Biochemist: What are the two sequences?

Structural biologist: The target is a phage tail protein from Methanoregula sp., possibly a single domain of it: MPTAQRQDPLPAFRFRVEKEGLPIRQVTGVTGLVLESGLSFPATPGTVPPSNPNIVLQRGVTDGTEFWDWVQMTRKDYSLRYDIRIVLMDADGNDVIVWHVVKAYPVRWSGPDLFADTNAVAFETLELGYDHIVWELPDGTPV

The starting design is a 65-residue minibinder with two helices: SPEEERLLKRLIQLVNEIREVAKKYPPDAPPSQELQAKAARVLEQMINAQQRAIARYQREGAASQ

Biochemist: And the site?

Structural biologist: It is a largely hydrophobic surface of target strands, including F13, F15, L88, I97, W99 and W135, bordered by loops. The binder's first helix runs from target F13 to V143, and its second lays L43, M46 and I47 against the strands. Every structure and effect on binding here is a computed prediction, with nothing measured.

Biochemist: With that design as the baseline, what does P2A do?

Structural biologist: It ties in silico, so the baseline stands. At this tip of the first helix, neither proline nor alanine engages the target.

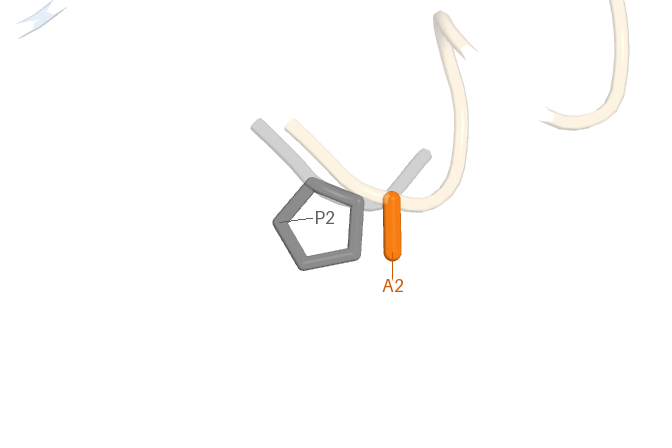
P2A, with no target residue near enough to draw; close-ups show the old side chain in gray, the new in orange and target residues in blue. These views use one predicted model apiece and draw its polar contacts as dashes; a bond that most other predictions lack is treated as absent in the text.

Biochemist: What about L43K, in the second helix?

Structural biologist: It underperforms badly in silico. The leucine rests against target L33 and W99, while the lysine variant cannot be placed reliably. Burying a charge among those hydrophobic side chains is probably too costly.

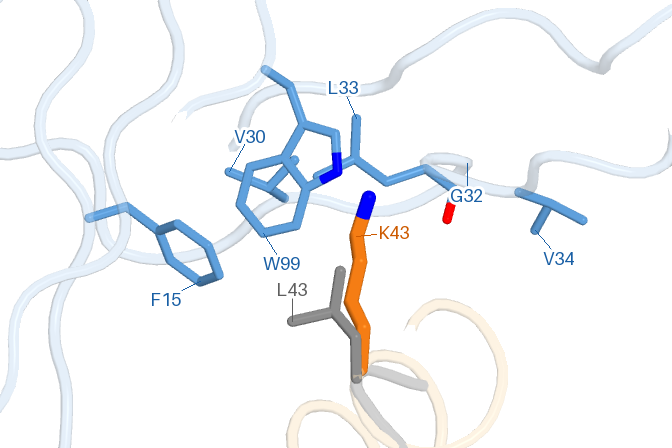
L43K laid onto the earlier pose, near target F15, L33 and W99.

Biochemist: And E4S/A37V/I47K?

Structural biologist: This step underperforms heavily, leaving no dependable binding geometry. In the baseline, binder E4 meets target F13, A37 has no lasting contact, and I47 meets target F15. A charge beside that aromatic ring is a plausible culprit, but the swaps are not separated.

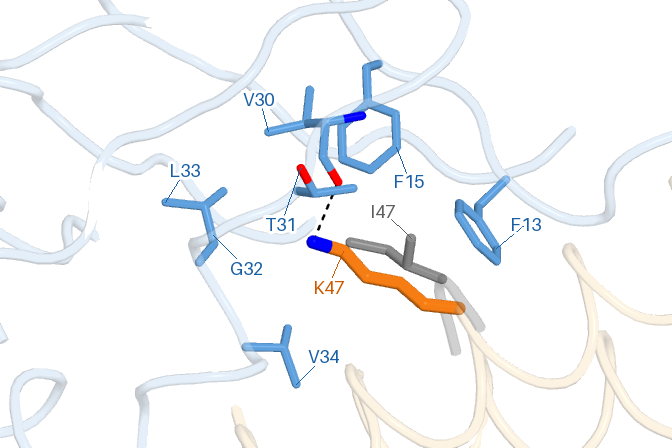
I47K with target F13, F15, V30 and T31.

Biochemist: How does V21T/Q36K/A39I fare?

Structural biologist: It outperforms by a wide margin in silico and becomes the baseline. Binder Q36 lay against target L35, whereas K36 lies along target W135 and hydrogen-bonds to the backbone of V143. Lysine suits such a spot, with a greasy stem and a polar tip. I39 keeps alanine's contact with W135 while offering more hydrophobic surface, and position 21 stays out of the interface. The credit belongs to the set.

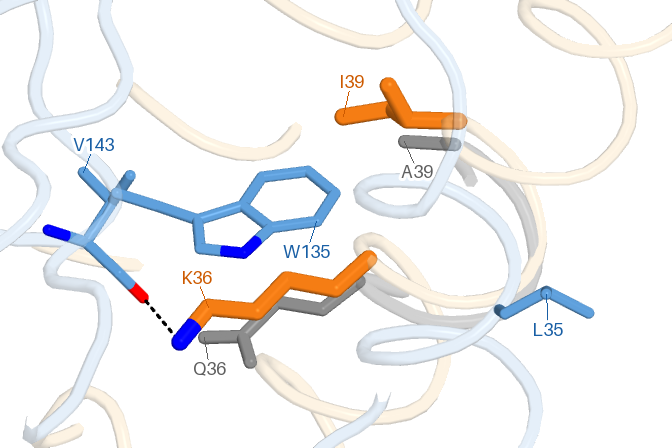
Q36K and A39I with target L35, W135 and V143.

Biochemist: What happens with A40F/M46W/Q58Y?

Structural biologist: It underperforms severely, with no trustworthy placement. In the baseline, binder A40 touches target V34, M46 touches F13, and the binder's Q58 hydrogen-bonds to the backbone of target V121. Three large rings may overcrowd the interface, though no single one can be blamed.

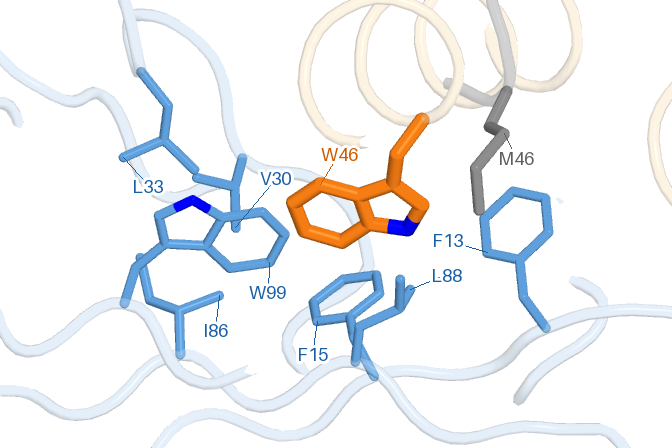
M46W with target F13, F15, L88 and W99.

Biochemist: And I47M alone?

Structural biologist: That underperforms sharply in silico. Isoleucine sits against target F15, and with methionine the complex becomes uncertain. Both are hydrophobic, so the position seems to need isoleucine's particular branched shape.

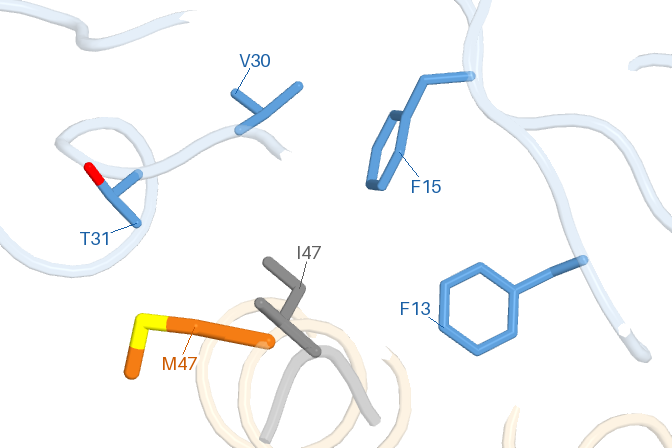
I47M laid onto the earlier pose, near target F13, F15, V30 and T31.

Biochemist: What does I18L do in the first helix?

Structural biologist: It outperforms and is carried into the baseline. Isoleucine pressed on target V143, while leucine only grazes V143 and W135, and the binder resettles. Binder L11 gains target I97, V15 gains L137, and R19 gains D139. Binder I39 leaves W135, and Q50 gives up its hydrogen bond to the backbone of F13. The benefit probably comes from the new seating more than from the leucine's own contacts.

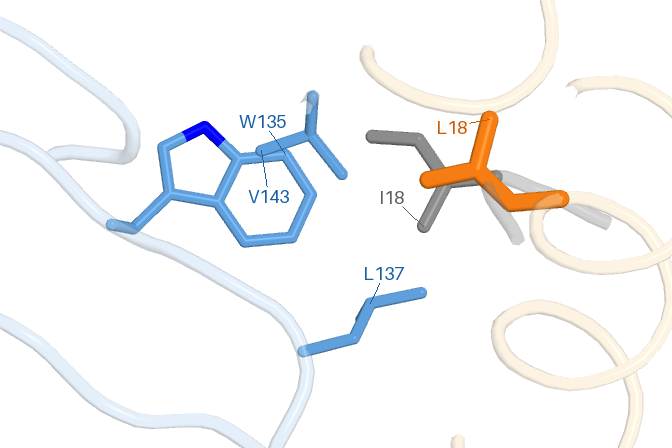
I18L with target W135, L137 and V143.

Biochemist: How about A40I?

Structural biologist: In silico, it underperforms. Alanine now nestles against target L35, but isoleucine reaches W135 and the binder moves. Binder L18 and A22 pick up target V143, while L8, L11 and V15 lose F13, I97 and L137. The extra bulk seems to lever the first helix out of position.

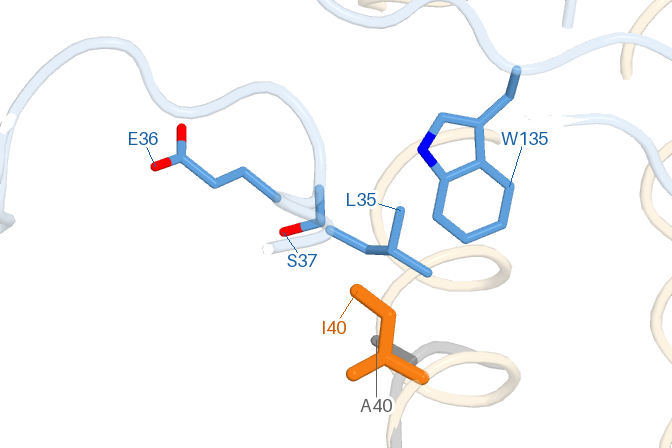
A40I with target L35, E36 and W135.

Biochemist: And L43F/Q51N/R56P?

Structural biologist: The combination underperforms. Binder L43 fits among target L35, I97 and W99, while phenylalanine keeps W99 and spreads toward F15, V30, L33 and L88. N51 loses glutamine's contact with target T31 and its hydrogen bond to target Q58. P56 gives up a salt bridge to target D8, and proline tends to disrupt helices. The first helix also loses its new contacts, so any of these swaps could contribute.

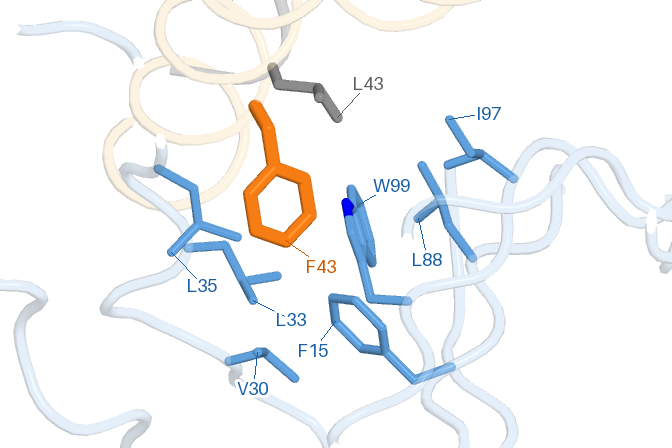
L43F with target F15, V30, L33, L88 and W99.

Biochemist: What comes of R19F/A40L/I47L?

Structural biologist: It underperforms drastically, and no credible complex emerges. The step removes binder R19's salt bridge to target D139, enlarges A40 beside target L35, and reshapes I47, which now rests on target T31. Each is a reasonable suspect.

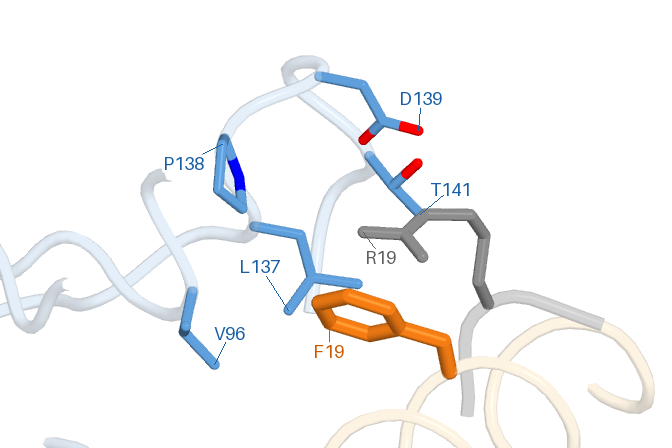
R19F laid onto the earlier pose, near target L137, P138 and D139.

Biochemist: What about E60D?

Structural biologist: It is level with the baseline, which stays. Neither acid holds on to the target from this end of the second helix. Binder E5 gains a contact with target A12, to no evident benefit.

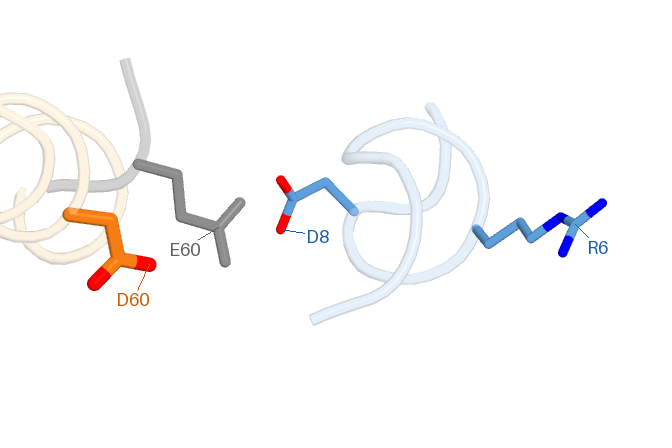
E60D with target R6 and D8.

Biochemist: And E5Q/I47V/S64T?

Structural biologist: That set underperforms in silico. Binder position 5 skims target A12 either way, and 64 stays free. Valine at 47 meets target F15 in place of T31, and the binder slides. Its Q50 regains the bond to target F13, but L11, V15 and R19 lose their partners. The shorter side chain at 47 is the likeliest cause, though it is not isolated.

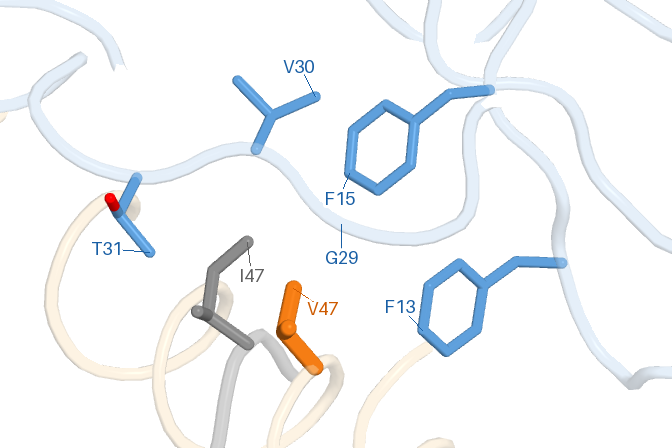
I47V with target F13, F15, V30 and T31.

Biochemist: How does E4N/I39V/Q51L do?

Structural biologist: It underperforms by a large margin. Binder position 4 trades target F13 for A12, and 39 trades L35 for W135. L51 cannot hydrogen-bond to target Q58 and drops out of the interface. The binder again shifts away from target I97, L137 and D139, though the contacts do not explain why this loss is so much larger.

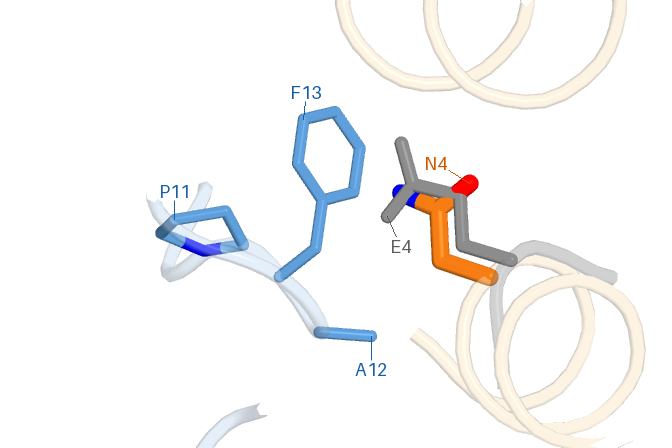
E4N with target P11, A12 and F13.

Biochemist: What about A22L/I54T/S64G?

Structural biologist: The baseline outperforms it. Binder A22 just brushes target T141, and leucine adds only glancing contacts nearby. I54 leans on target F123, which the smaller, more polar threonine hardly reaches. Position 64 remains free, while binder V15, R19 and L43 lose target L137, D139 and I97. Poorer cover for F123 may contribute.

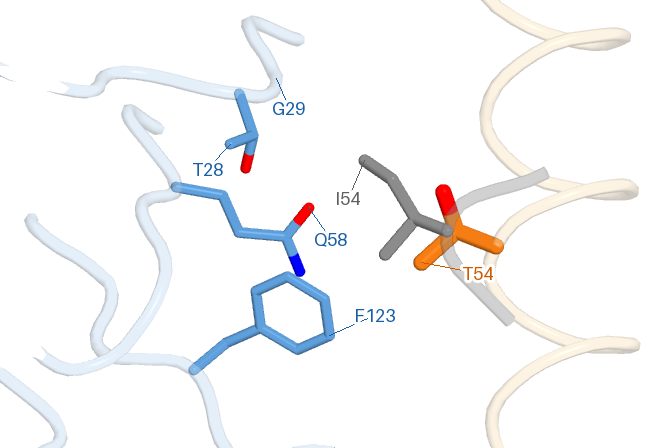
I54T with target T28, G29, Q58 and F123.

Biochemist: And E4I/L43V/Q51R?

Structural biologist: It underperforms in silico. Binder I4 keeps target F13 and adds A12. V43 keeps target W99 but exchanges L35 and I97 for L88, and R51 only skims target T31 and Q58, without glutamine's hydrogen bond. As the binder moves, L8, L11 and V15 lose their partners. This fits a preference for L43 and Q51 without saying which matters more.

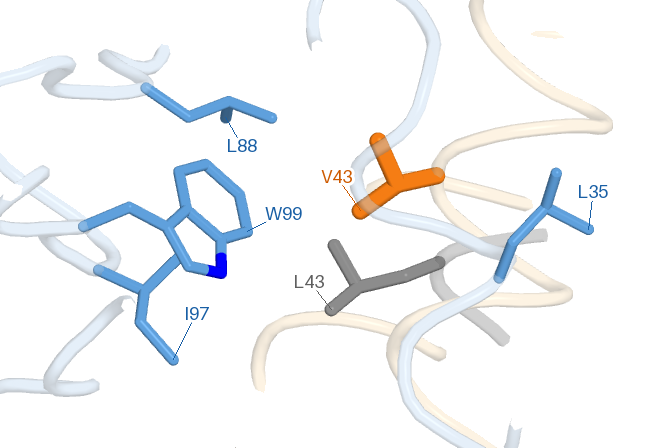
L43V with target L35, L88, I97 and W99.

Biochemist: What does E60Q change?

Structural biologist: It performs about the same, and the baseline is kept. Binder position 60 stays clear of the target, so its charge seems unimportant. Binder M46 loses target L88 without apparent cost.

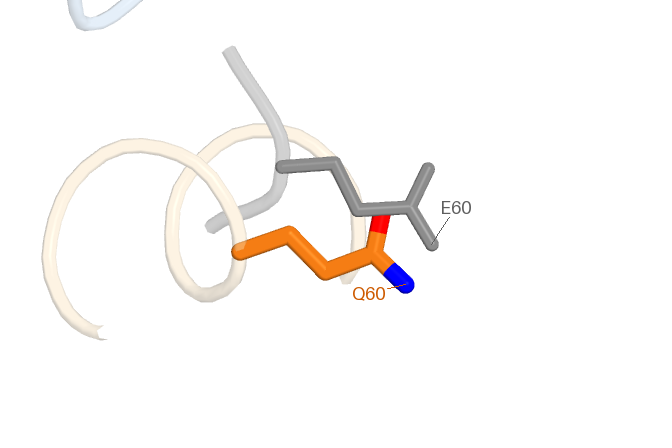
E60Q, with the old binder laid onto the new pose and no target residue near enough to draw.

Biochemist: And Q65Y?

Structural biologist: Another draw in silico, leaving the baseline as it is. The binder's terminal glutamine grazes target N119, and tyrosine grazes target Q5 and D8 instead, probably too lightly to matter. Binder M46 again loses target L88.

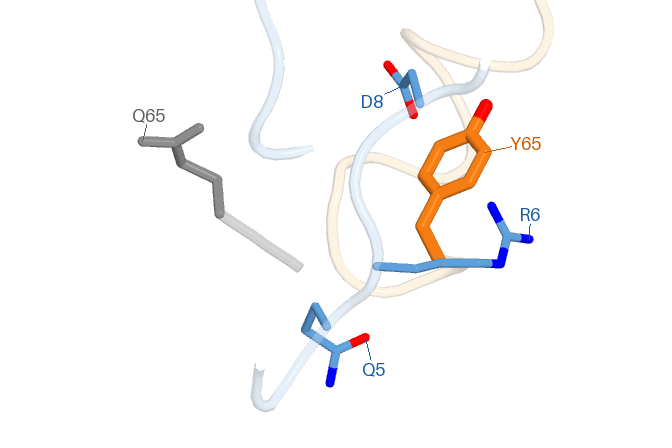
Q65Y, with the old binder laid onto the new pose, near target Q5, R6 and D8.

Biochemist: Which design comes out best overall?

Structural biologist: The one carrying I18L/V21T/Q36K/A39I, which has a confidently predicted interface and far outperforms the start in silico: SPEEERLLKRLIQLVNELRETAKKYPPDAPPSQELKAKIARVLEQMINAQQRAIARYQREGAASQ

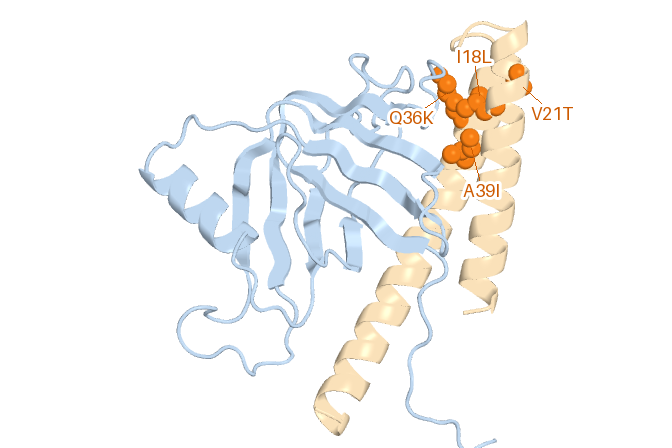
The whole final complex, with the target pale blue, the binder pale orange and side chains that differ from the start as orange spheres.

Biochemist: So what does this target want from a binder?

Structural biologist: The predictions favor closely fitted hydrophobic side chains along the second helix: L43 against target L35, I97 and W99, M46 against F13 and L88, I47 against T31, and I54 against F123. Beside target L35, they favor a small residue at binder 40, and I39 as part of a set with K36, which reaches target W135 and V143.

In the first helix, they favor leucine at 18, with binder L8, L11 and V15 lying across target F13, I97 and L137. Polar partners complete the modelled interface: binder R19 and R56 pair with target D139 and D8, Q50 bonds to the backbone of target T28 and V30, and Q51 to target Q58. Support for many of these comes only from contacts or combined swaps.

Binder positions 2, 60 and 65 tolerate the swaps tried. The predictions argue against a charge at 43, bulk at 40, replacing the isoleucine at 47 even with a similar residue, and changes that draw the first helix away from target I97, L137 and D139.